# Nanobody edits against the terminase small subunit

The site on the terminase small subunit is a largely helical surface where leucines and a proline lie among charged side chains of both signs. A binder has to cover the nonpolar patches while accommodating those charges, which are costly to strip of water unless they find a partner.

Target sequence: MSLYSQFATDKEAEVEGVWVEYGANEDKSVPAFKISRMSKANKKYTKALERATRPHRRAIELETMNNDLAERLFMEVFVDTVLLDWKNIKQRDGVELEFSKKNALKLFEDLPELYDDLQEKAKKASLFREETLEEEAGN

Starting nanobody: QLQLVESGGGLVQAGGSLRLSCTASGSTYLMGWFRQGPGKEREFVAVIFVDTGKIYYVDSVKGRFTISRDNAKNTLYLQMNSLKSEDTAVYYCAASDGSEGAAEVYWGKGTRVTVSS

Here is the predicted structure of the unmutated complex.
Amino acid sequence: MSLYSQFATDKEAEVEGVWVEYGANEDKSVPAFKISRMSKANKKYTKALERATRPHRRAIELETMNNDLAERLFMEVFVDTVLLDWKNIKQRDGVELEFSKKNALKLFEDLPELYDDLQEKAKKASLFREETLEEEAGN
Amino acid sequence: QLQLVESGGGLVQAGGSLRLSCTASGSTYLMGWFRQGPGKEREFVAVIFVDTGKIYYVDSVKGRFTISRDNAKNTLYLQMNSLKSEDTAVYYCAASDGSEGAAEVYWGKGTRVTVSS
Repeated sequence: MSLYSQFATDKEAEVEGVWVEYGANEDKSVPAFKISRMSKANKKYTKALERATRPHRRAIELETMNNDLAERLFMEVFVDTVLLDWKNIKQRDGVELEFSKKNALKLFEDLPELYDDLQEKAKKASLFREETLEEEAGN
Repeated sequence: QLQLVESGGGLVQAGGSLRLSCTASGSTYLMGWFRQGPGKEREFVAVIFVDTGKIYYVDSVKGRFTISRDNAKNTLYLQMNSLKSEDTAVYYCAASDGSEGAAEVYWGKGTRVTVSS
């Protein structure tokens, strides 16, 4: 194995995104989210974050920012920049939920631990190196 | 370019009420109020996310201030009740048109609220 195969990222995947799958629905379809890389090197993400936090810069510096609003703004930025698409996402009644910003924000409000898991995955360089994950699992 | 015009500021005695208005020149994704008191930094007061109706307030105004919208006029209101001297500030309307999500915020010029003891 080379250091490149272990640590190099696929730059196209970081921008165009990778699919993250969860457990199958009752109808056997597989819910999945397409996410881009959430890192300081992602200019779309960092520009959006800077702009969203700009009105609150002083409150952030003084550590007085409203936590609920801060979490909402971070979710807004995630949905705007990191989340690219989804498929096979069902509402509680089993009806397909179309991909949109409004629906994504509602879904993550209803399922905050799903949102947390997607954020964690988007931060990992290893998700964007599929071959490296397979090697870590004992190729 | 979103334009925002505030009105409704003025002088009021403590315990009194005022209603602020902000009219936006176009479609909005979120609208809200910030304020800057004497010797203080601009702080968040209240915001509404237009499509979902989700509302957030700073803790110091909960139960006293109510944010609302006029469905037809693209106008945001802030009903301020039980006013205190610490509510004295210039109140700024803020809004996003949604073209860059919540990231691009436009500001009004502000309306002054003075609460006398």

All structures and outcomes here were computed rather than measured, with changes in binding judged by how a model scored each predicted interface. Residues are numbered sequentially along each chain, not by an antibody scheme. Each step was made on the working design, the best variant up to that point, and compared with it.

In the starting model, binder Phe44, Val47 and Tyr56 gathered around target Leu69, while binder Phe34, Val105 and Trp107 lay against target Pro55. Binder Glu41 and Glu100 formed salt bridges with target Arg58 and Arg51, respectively.

## CDR1 and CDR2 beside target Arg72 and Glu76

Step 1, Y29F in CDR1, gave a far poorer predicted binder. Binder Tyr29 had rested against target Glu76 and Lys101 and hydrogen bonded to both, whereas the Phe29 variant could not be placed on the target with confidence. Phenylalanine keeps the ring and lacks only the hydroxyl, which suggests that the polar tip mattered between these charged residues. Tyr29 stayed.

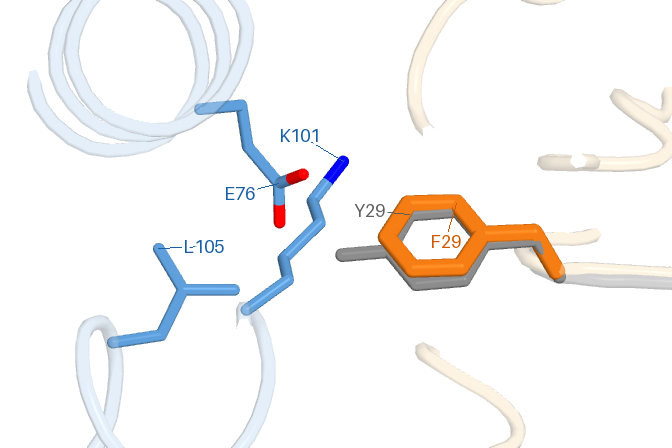
Y29F laid onto the earlier design's pose, with the old side chain in gray, the new one in orange, and target Glu76, Lys101 and Leu105 in blue. Each close-up shows one of several predicted models, with close polar atoms joined by dashes; only those that persist from model to model count as bonds in the text.

In step 2, F49W in CDR2 was expected to help. Binder Phe49 had lain against target Arg72 and Glu76. Trp49 still touched Arg72, reached target Leu69 and Leu73, and hydrogen bonded to Glu76. The indole probably suited this spot because it offers both a broad face for the leucines and an NH for the carboxylate. Two contacts lapsed elsewhere: the backbone hydrogen bond from binder Tyr57 to target Asn66, and the packing of binder Ala103 against target Arg51. Trp49 entered the working design.

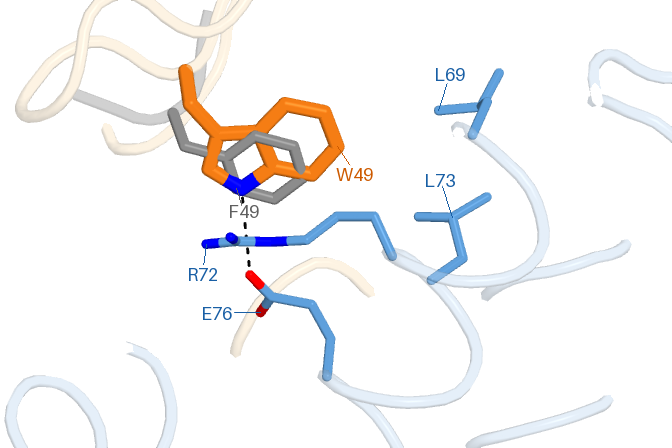
F49W with target Leu69, Arg72, Leu73 and Glu76.

K54D, a CDR2 edit, made the step 3 variant far inferior by the score. Binder Lys54 had only grazed target Arg72 and Glu109, yet with aspartate there the model found no reliable binding arrangement. A negative charge near Glu109 may have been unfavorable, although such faint contacts hardly explain so large a drop. The edit was discarded.

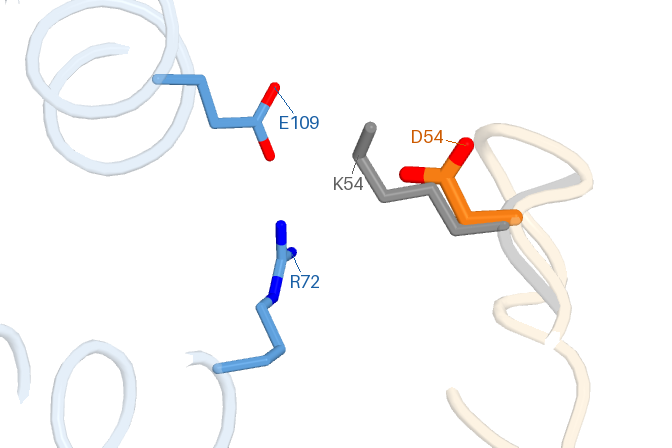
K54D overlaid on the earlier design's pose, with target Arg72 and Glu109.

Step 4 returned to CDR1 with Y29K, which was expected to hurt badly. In the working design, binder Tyr29 hydrogen bonded to target Glu76 and touched both it and target Lys101. The lysine variant had no dependable placement. Lysine could in principle pair with the glutamate, but it lacks the rigid ring and would bring a like charge toward Lys101, and either might have counted against it. Tyr29 was again retained.

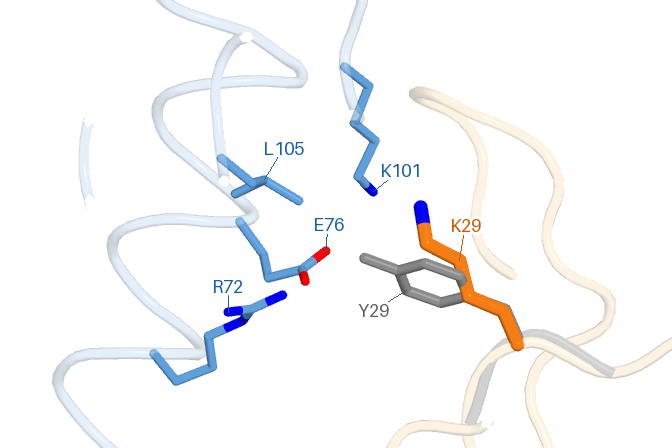
Y29K superposed on the earlier design's pose, with target Arg72, Glu76, Lys101 and Leu105.

## The base of CDR3

Step 5, V105D, gave a far better predicted binder. Binder Val105 no longer held any steady target contact in the working design, and Asp105 made none either. The gains appeared at other positions: binder Lys54 formed a salt bridge with target Glu109, binder Tyr57 recovered its backbone hydrogen bond to target Asn66, and binder Glu100 settled against target Arg51. The effect may have been indirect, through the shape or overall charge of CDR3, since contacts at the edited position did not explain it. Asp105 was carried forward with Trp49.

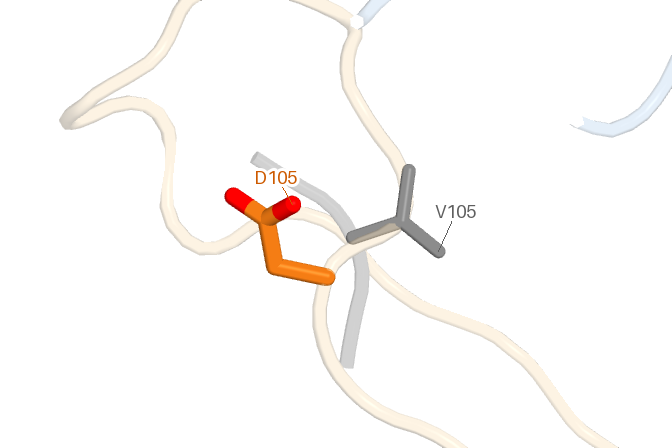
V105D, with no target residue near enough to be drawn.

## The face over target Leu69, Glu76 and Glu109

Step 6 combined Y29V with Y56R, just past CDR2, and the pair was far inferior by the score. Binder Tyr29 had touched and hydrogen bonded to target Glu76, and binder Tyr56 had spanned target Asp68, Leu69 and Arg72. No trustworthy complex emerged once both rings were gone. This step could not apportion the loss between the edits, and neither was kept.

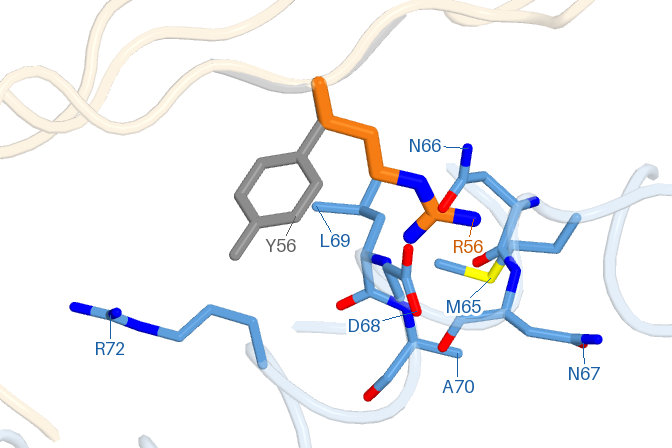
Y56R from the double variant, laid onto the earlier design's pose, with target residues including Asn66, Asp68, Leu69 and Arg72.

In step 7, Y29F was repeated with Trp49 and Asp105 present, and it was again expected to hurt severely. Binder Tyr29 had supplied packing and a hydrogen bond at target Glu76, and with Phe29 the nanobody's position became uncertain. The improved background apparently could not make up for the missing hydroxyl, so the working design stood.

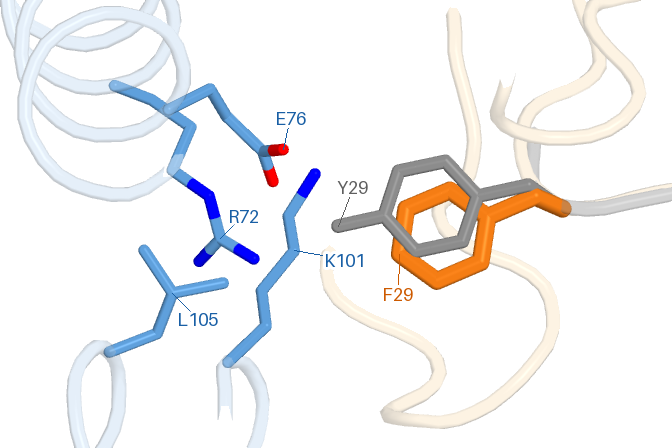
Y29F set on the earlier design's pose, with target Arg72, Glu76, Lys101 and Leu105.

Pairing Y29F with the reversion W49F in step 8 produced a much poorer predicted binder. Binder Tyr29 and Trp49 had each hydrogen bonded to target Glu76, and Trp49 had also covered target Leu69, Arg72 and Leu73. The variant could not be docked reliably. Two phenylalanines would leave the carboxylate without either donor, but Y29F alone had already caused a large drop, so the reversion's share was unclear. Both edits were dropped.

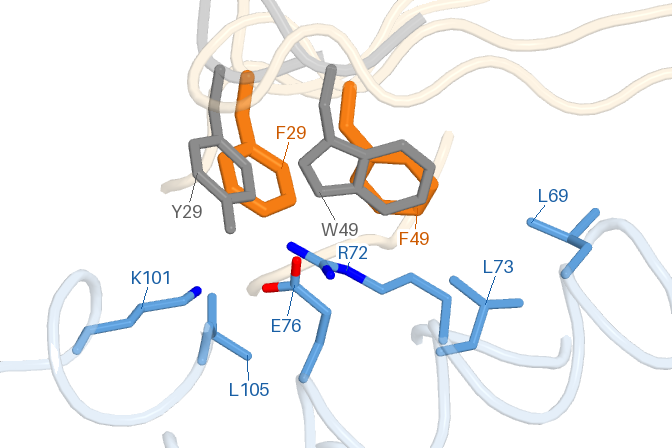
W49F and Y29F with target Leu69, Arg72, Leu73, Glu76, Lys101 and Leu105.

Step 9 made K54I in CDR2 and came out far inferior by the score. Binder Lys54 had formed a salt bridge with target Glu109 while sitting close to the like charge of target Arg72. Isoleucine would remove both the attraction and the repulsion, and it left the model unsure of the complex. Together with K54D, this suggested that a long, positive side chain was worth having despite the nearby arginine. Lys54 remained.

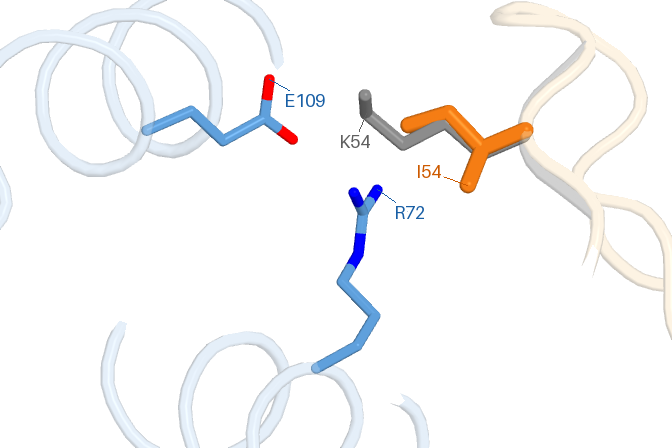
K54I overlaid on the earlier design's pose, with target Arg72 and Glu109.

Y29F and the CDR3 edit G101D, made together in step 10, were expected to hurt greatly. Beforehand, binder Tyr29 had held its hydrogen bond to target Glu76, and binder Gly101 had just brushed target Asp80 and Lys101. Afterward there was no convincing bound arrangement. Loss of the hydroxyl could account for that alone, so the step said little about Asp101. Neither edit was adopted.

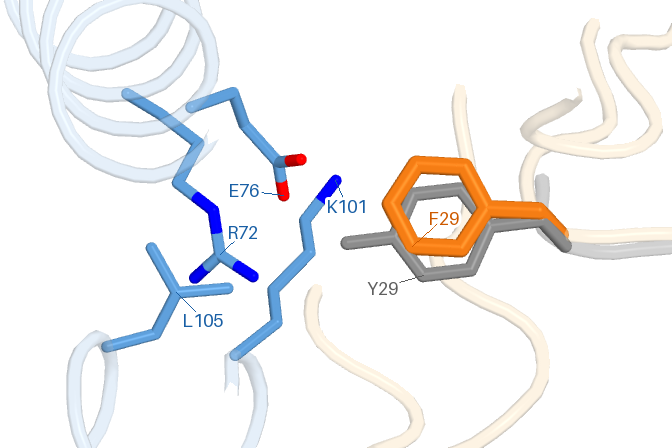
Y29F from the double variant, laid onto the earlier design's pose, with target Arg72, Glu76, Lys101 and Leu105.

## CDR3 and the CDR2 flank

Step 11, A102S in CDR3, yielded a far poorer predicted binder. Binder Ala102 had nestled against target Glu76, while the serine variant had no well-defined placement. The added hydroxyl may have been shielded from water without finding a partner, though the contacts did not establish why so small an edit cost so much. Ala102 was kept.

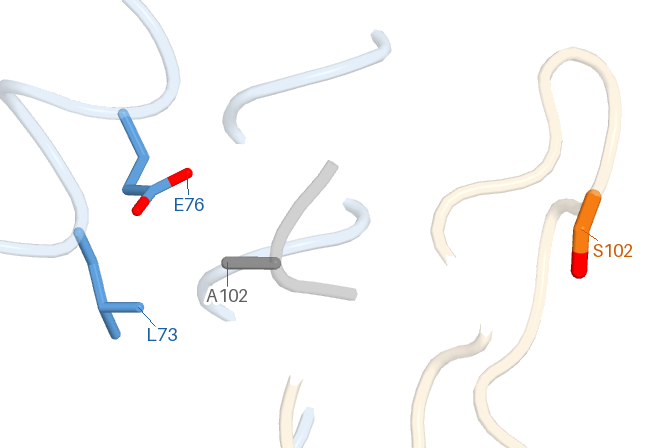
A102S superposed on the earlier design's pose, with target Leu73 and Glu76.

At the same position, A102V left step 12 about level by the score. Binder Val102 preserved alanine's contact with target Glu76 and extended to target Ala52 and Leu73, while binder Lys54 gained packing against target Arg72. Since the larger valine was tolerated, serine's problem was more likely polarity than size. The extra contacts brought no clear predicted benefit, and the working design retained alanine.

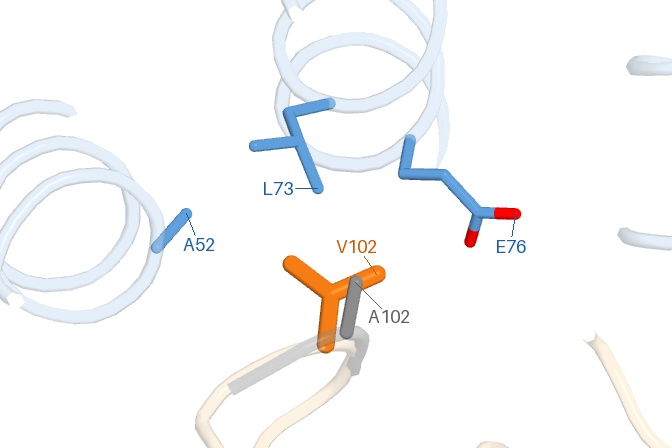
A102V with target Ala52, Leu73 and Glu76.

Step 13 made Y56R alone, an edit expected to hurt sharply. Binder Tyr56 had lain across target Asp68, Leu69 and Arg72, and with arginine the model could not settle on a complex. Any attraction to Asp68 was perhaps outweighed by repulsion from Arg72 and the loss of a ring over Leu69. Y56R was thus enough for a large drop without the Y29V of step 6, and it was set aside.

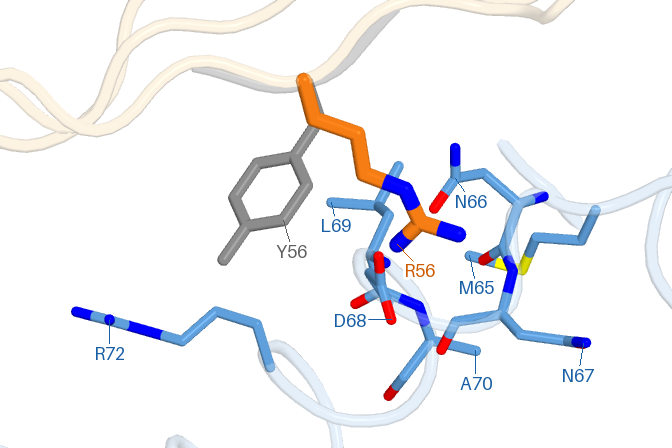
Y56R set on the earlier design's pose, with target residues including Asn66, Asp68, Leu69 and Arg72.

With G101D and A103V in CDR3, the step 14 variant was far inferior by the score. Binder Gly101 had lightly touched target Asp80 and Lys101, and binder Ala103 was by then back against target Arg51. The variant's binding mode was unresolved. Aspartate might have repelled Asp80 or restricted a backbone that needed glycine, and valine might have crowded Arg51. Neither edit was tested alone, and neither was carried forward.

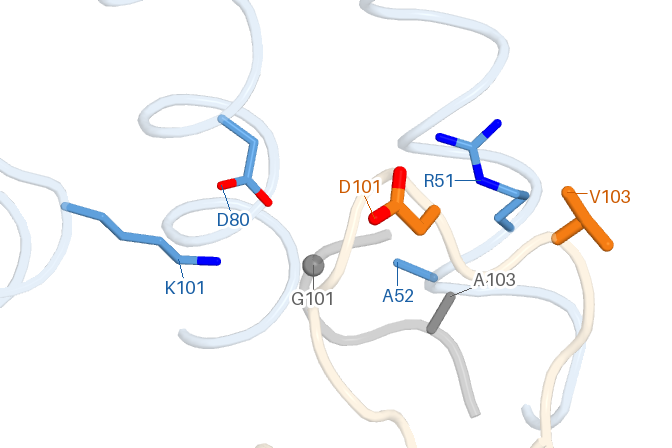
A103V and G101D laid onto the earlier design's pose, with target Arg51, Ala52, Asp80 and Lys101.

Step 15 joined T52D in CDR2 with E104L in CDR3 and gave a better predicted binder. Binder Thr52 had lacked a consistent target contact, whereas Asp52 formed a salt bridge with target Arg72. Binder Glu104 had only skimmed target Pro55 and His56, whereas Leu104 packed against the proline's nonpolar ring. The close approach of like charges between binder Lys54 and target Arg72 also disappeared. Each edit made chemical sense, but their contributions could not be separated. Both entered the working design.

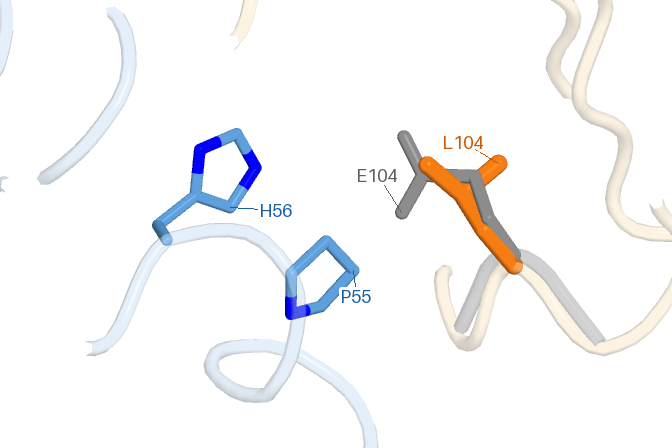
E104L with target Pro55 and His56.

In step 16, the CDR3 edit E100D was expected neither to help nor to hurt appreciably. Binder Glu100 had rested against target Arg51, and the shorter Asp100 kept that contact and added a salt bridge. The ion pair may have done little more than repay the cost of displacing water from the two charges. Glu100 stayed.

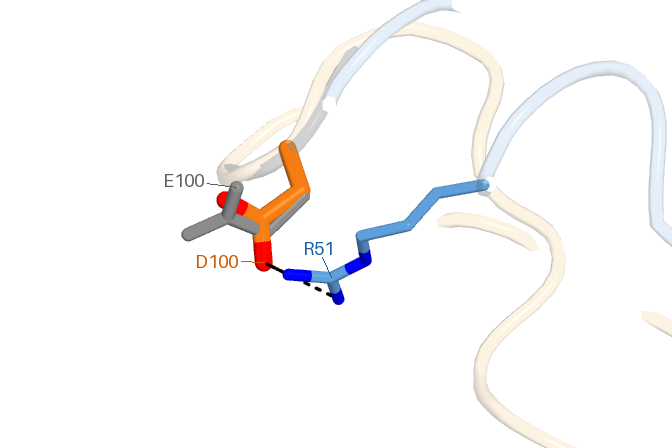
E100D with target Arg51.

## The whole interface

The best design overall was the step 15 variant, carrying F49W, T52D, E104L and V105D. It was a far better predicted binder than the start, and its interface was modelled with confidence. In that model binder Asp105 formed a salt bridge with target Arg51, a contact not seen when the edit was first made.

Final nanobody: QLQLVESGGGLVQAGGSLRLSCTASGSTYLMGWFRQGPGKEREFVAVIWVDDGKIYYVDSVKGRFTISRDNAKNTLYLQMNSLKSEDTAVYYCAASDGSEGAALDYWGKGTRVTVSS

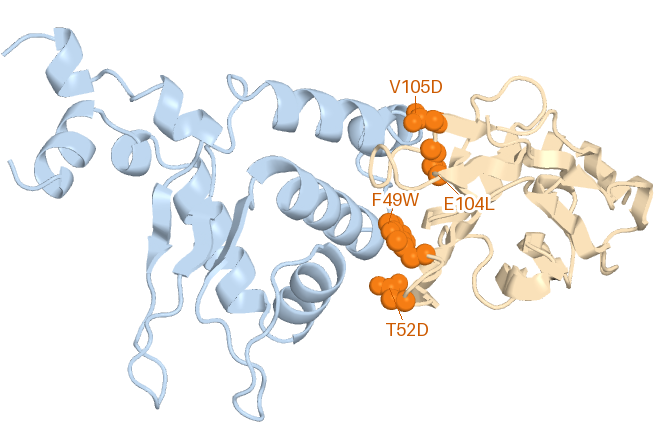
The whole final complex, with the target in pale blue, the binder in pale orange, and the side chains that differ from the start as orange spheres.

The predictions favored aromatic hydrogen bond donors around target Glu76: tyrosine at binder position 29 and tryptophan at 49, the latter also covering target Leu69, Arg72 and Leu73. Beside them, they favored keeping binder Tyr56 over Leu69 and binder Lys54 opposite target Glu109. Binder position 102 suited a small nonpolar side chain, either alanine or valine.

Near target Arg51, the predictions preferred aspartate to valine at binder position 105 and accepted either acid at 100. They also favored, as a pair, binder Asp52 facing target Arg72 and binder Leu104 on target Pro55, where it joined binder Phe34 and Trp107.

The binder edits they disfavored were phenylalanine or lysine at 29, aspartate or isoleucine at 54, arginine at 56, serine at 102, and aspartate at 101 combined with valine at 103. Even conservative edits called for care at this site, since removing one hydroxyl at position 29 or adding one at 102 was enough for a large loss in predicted binding.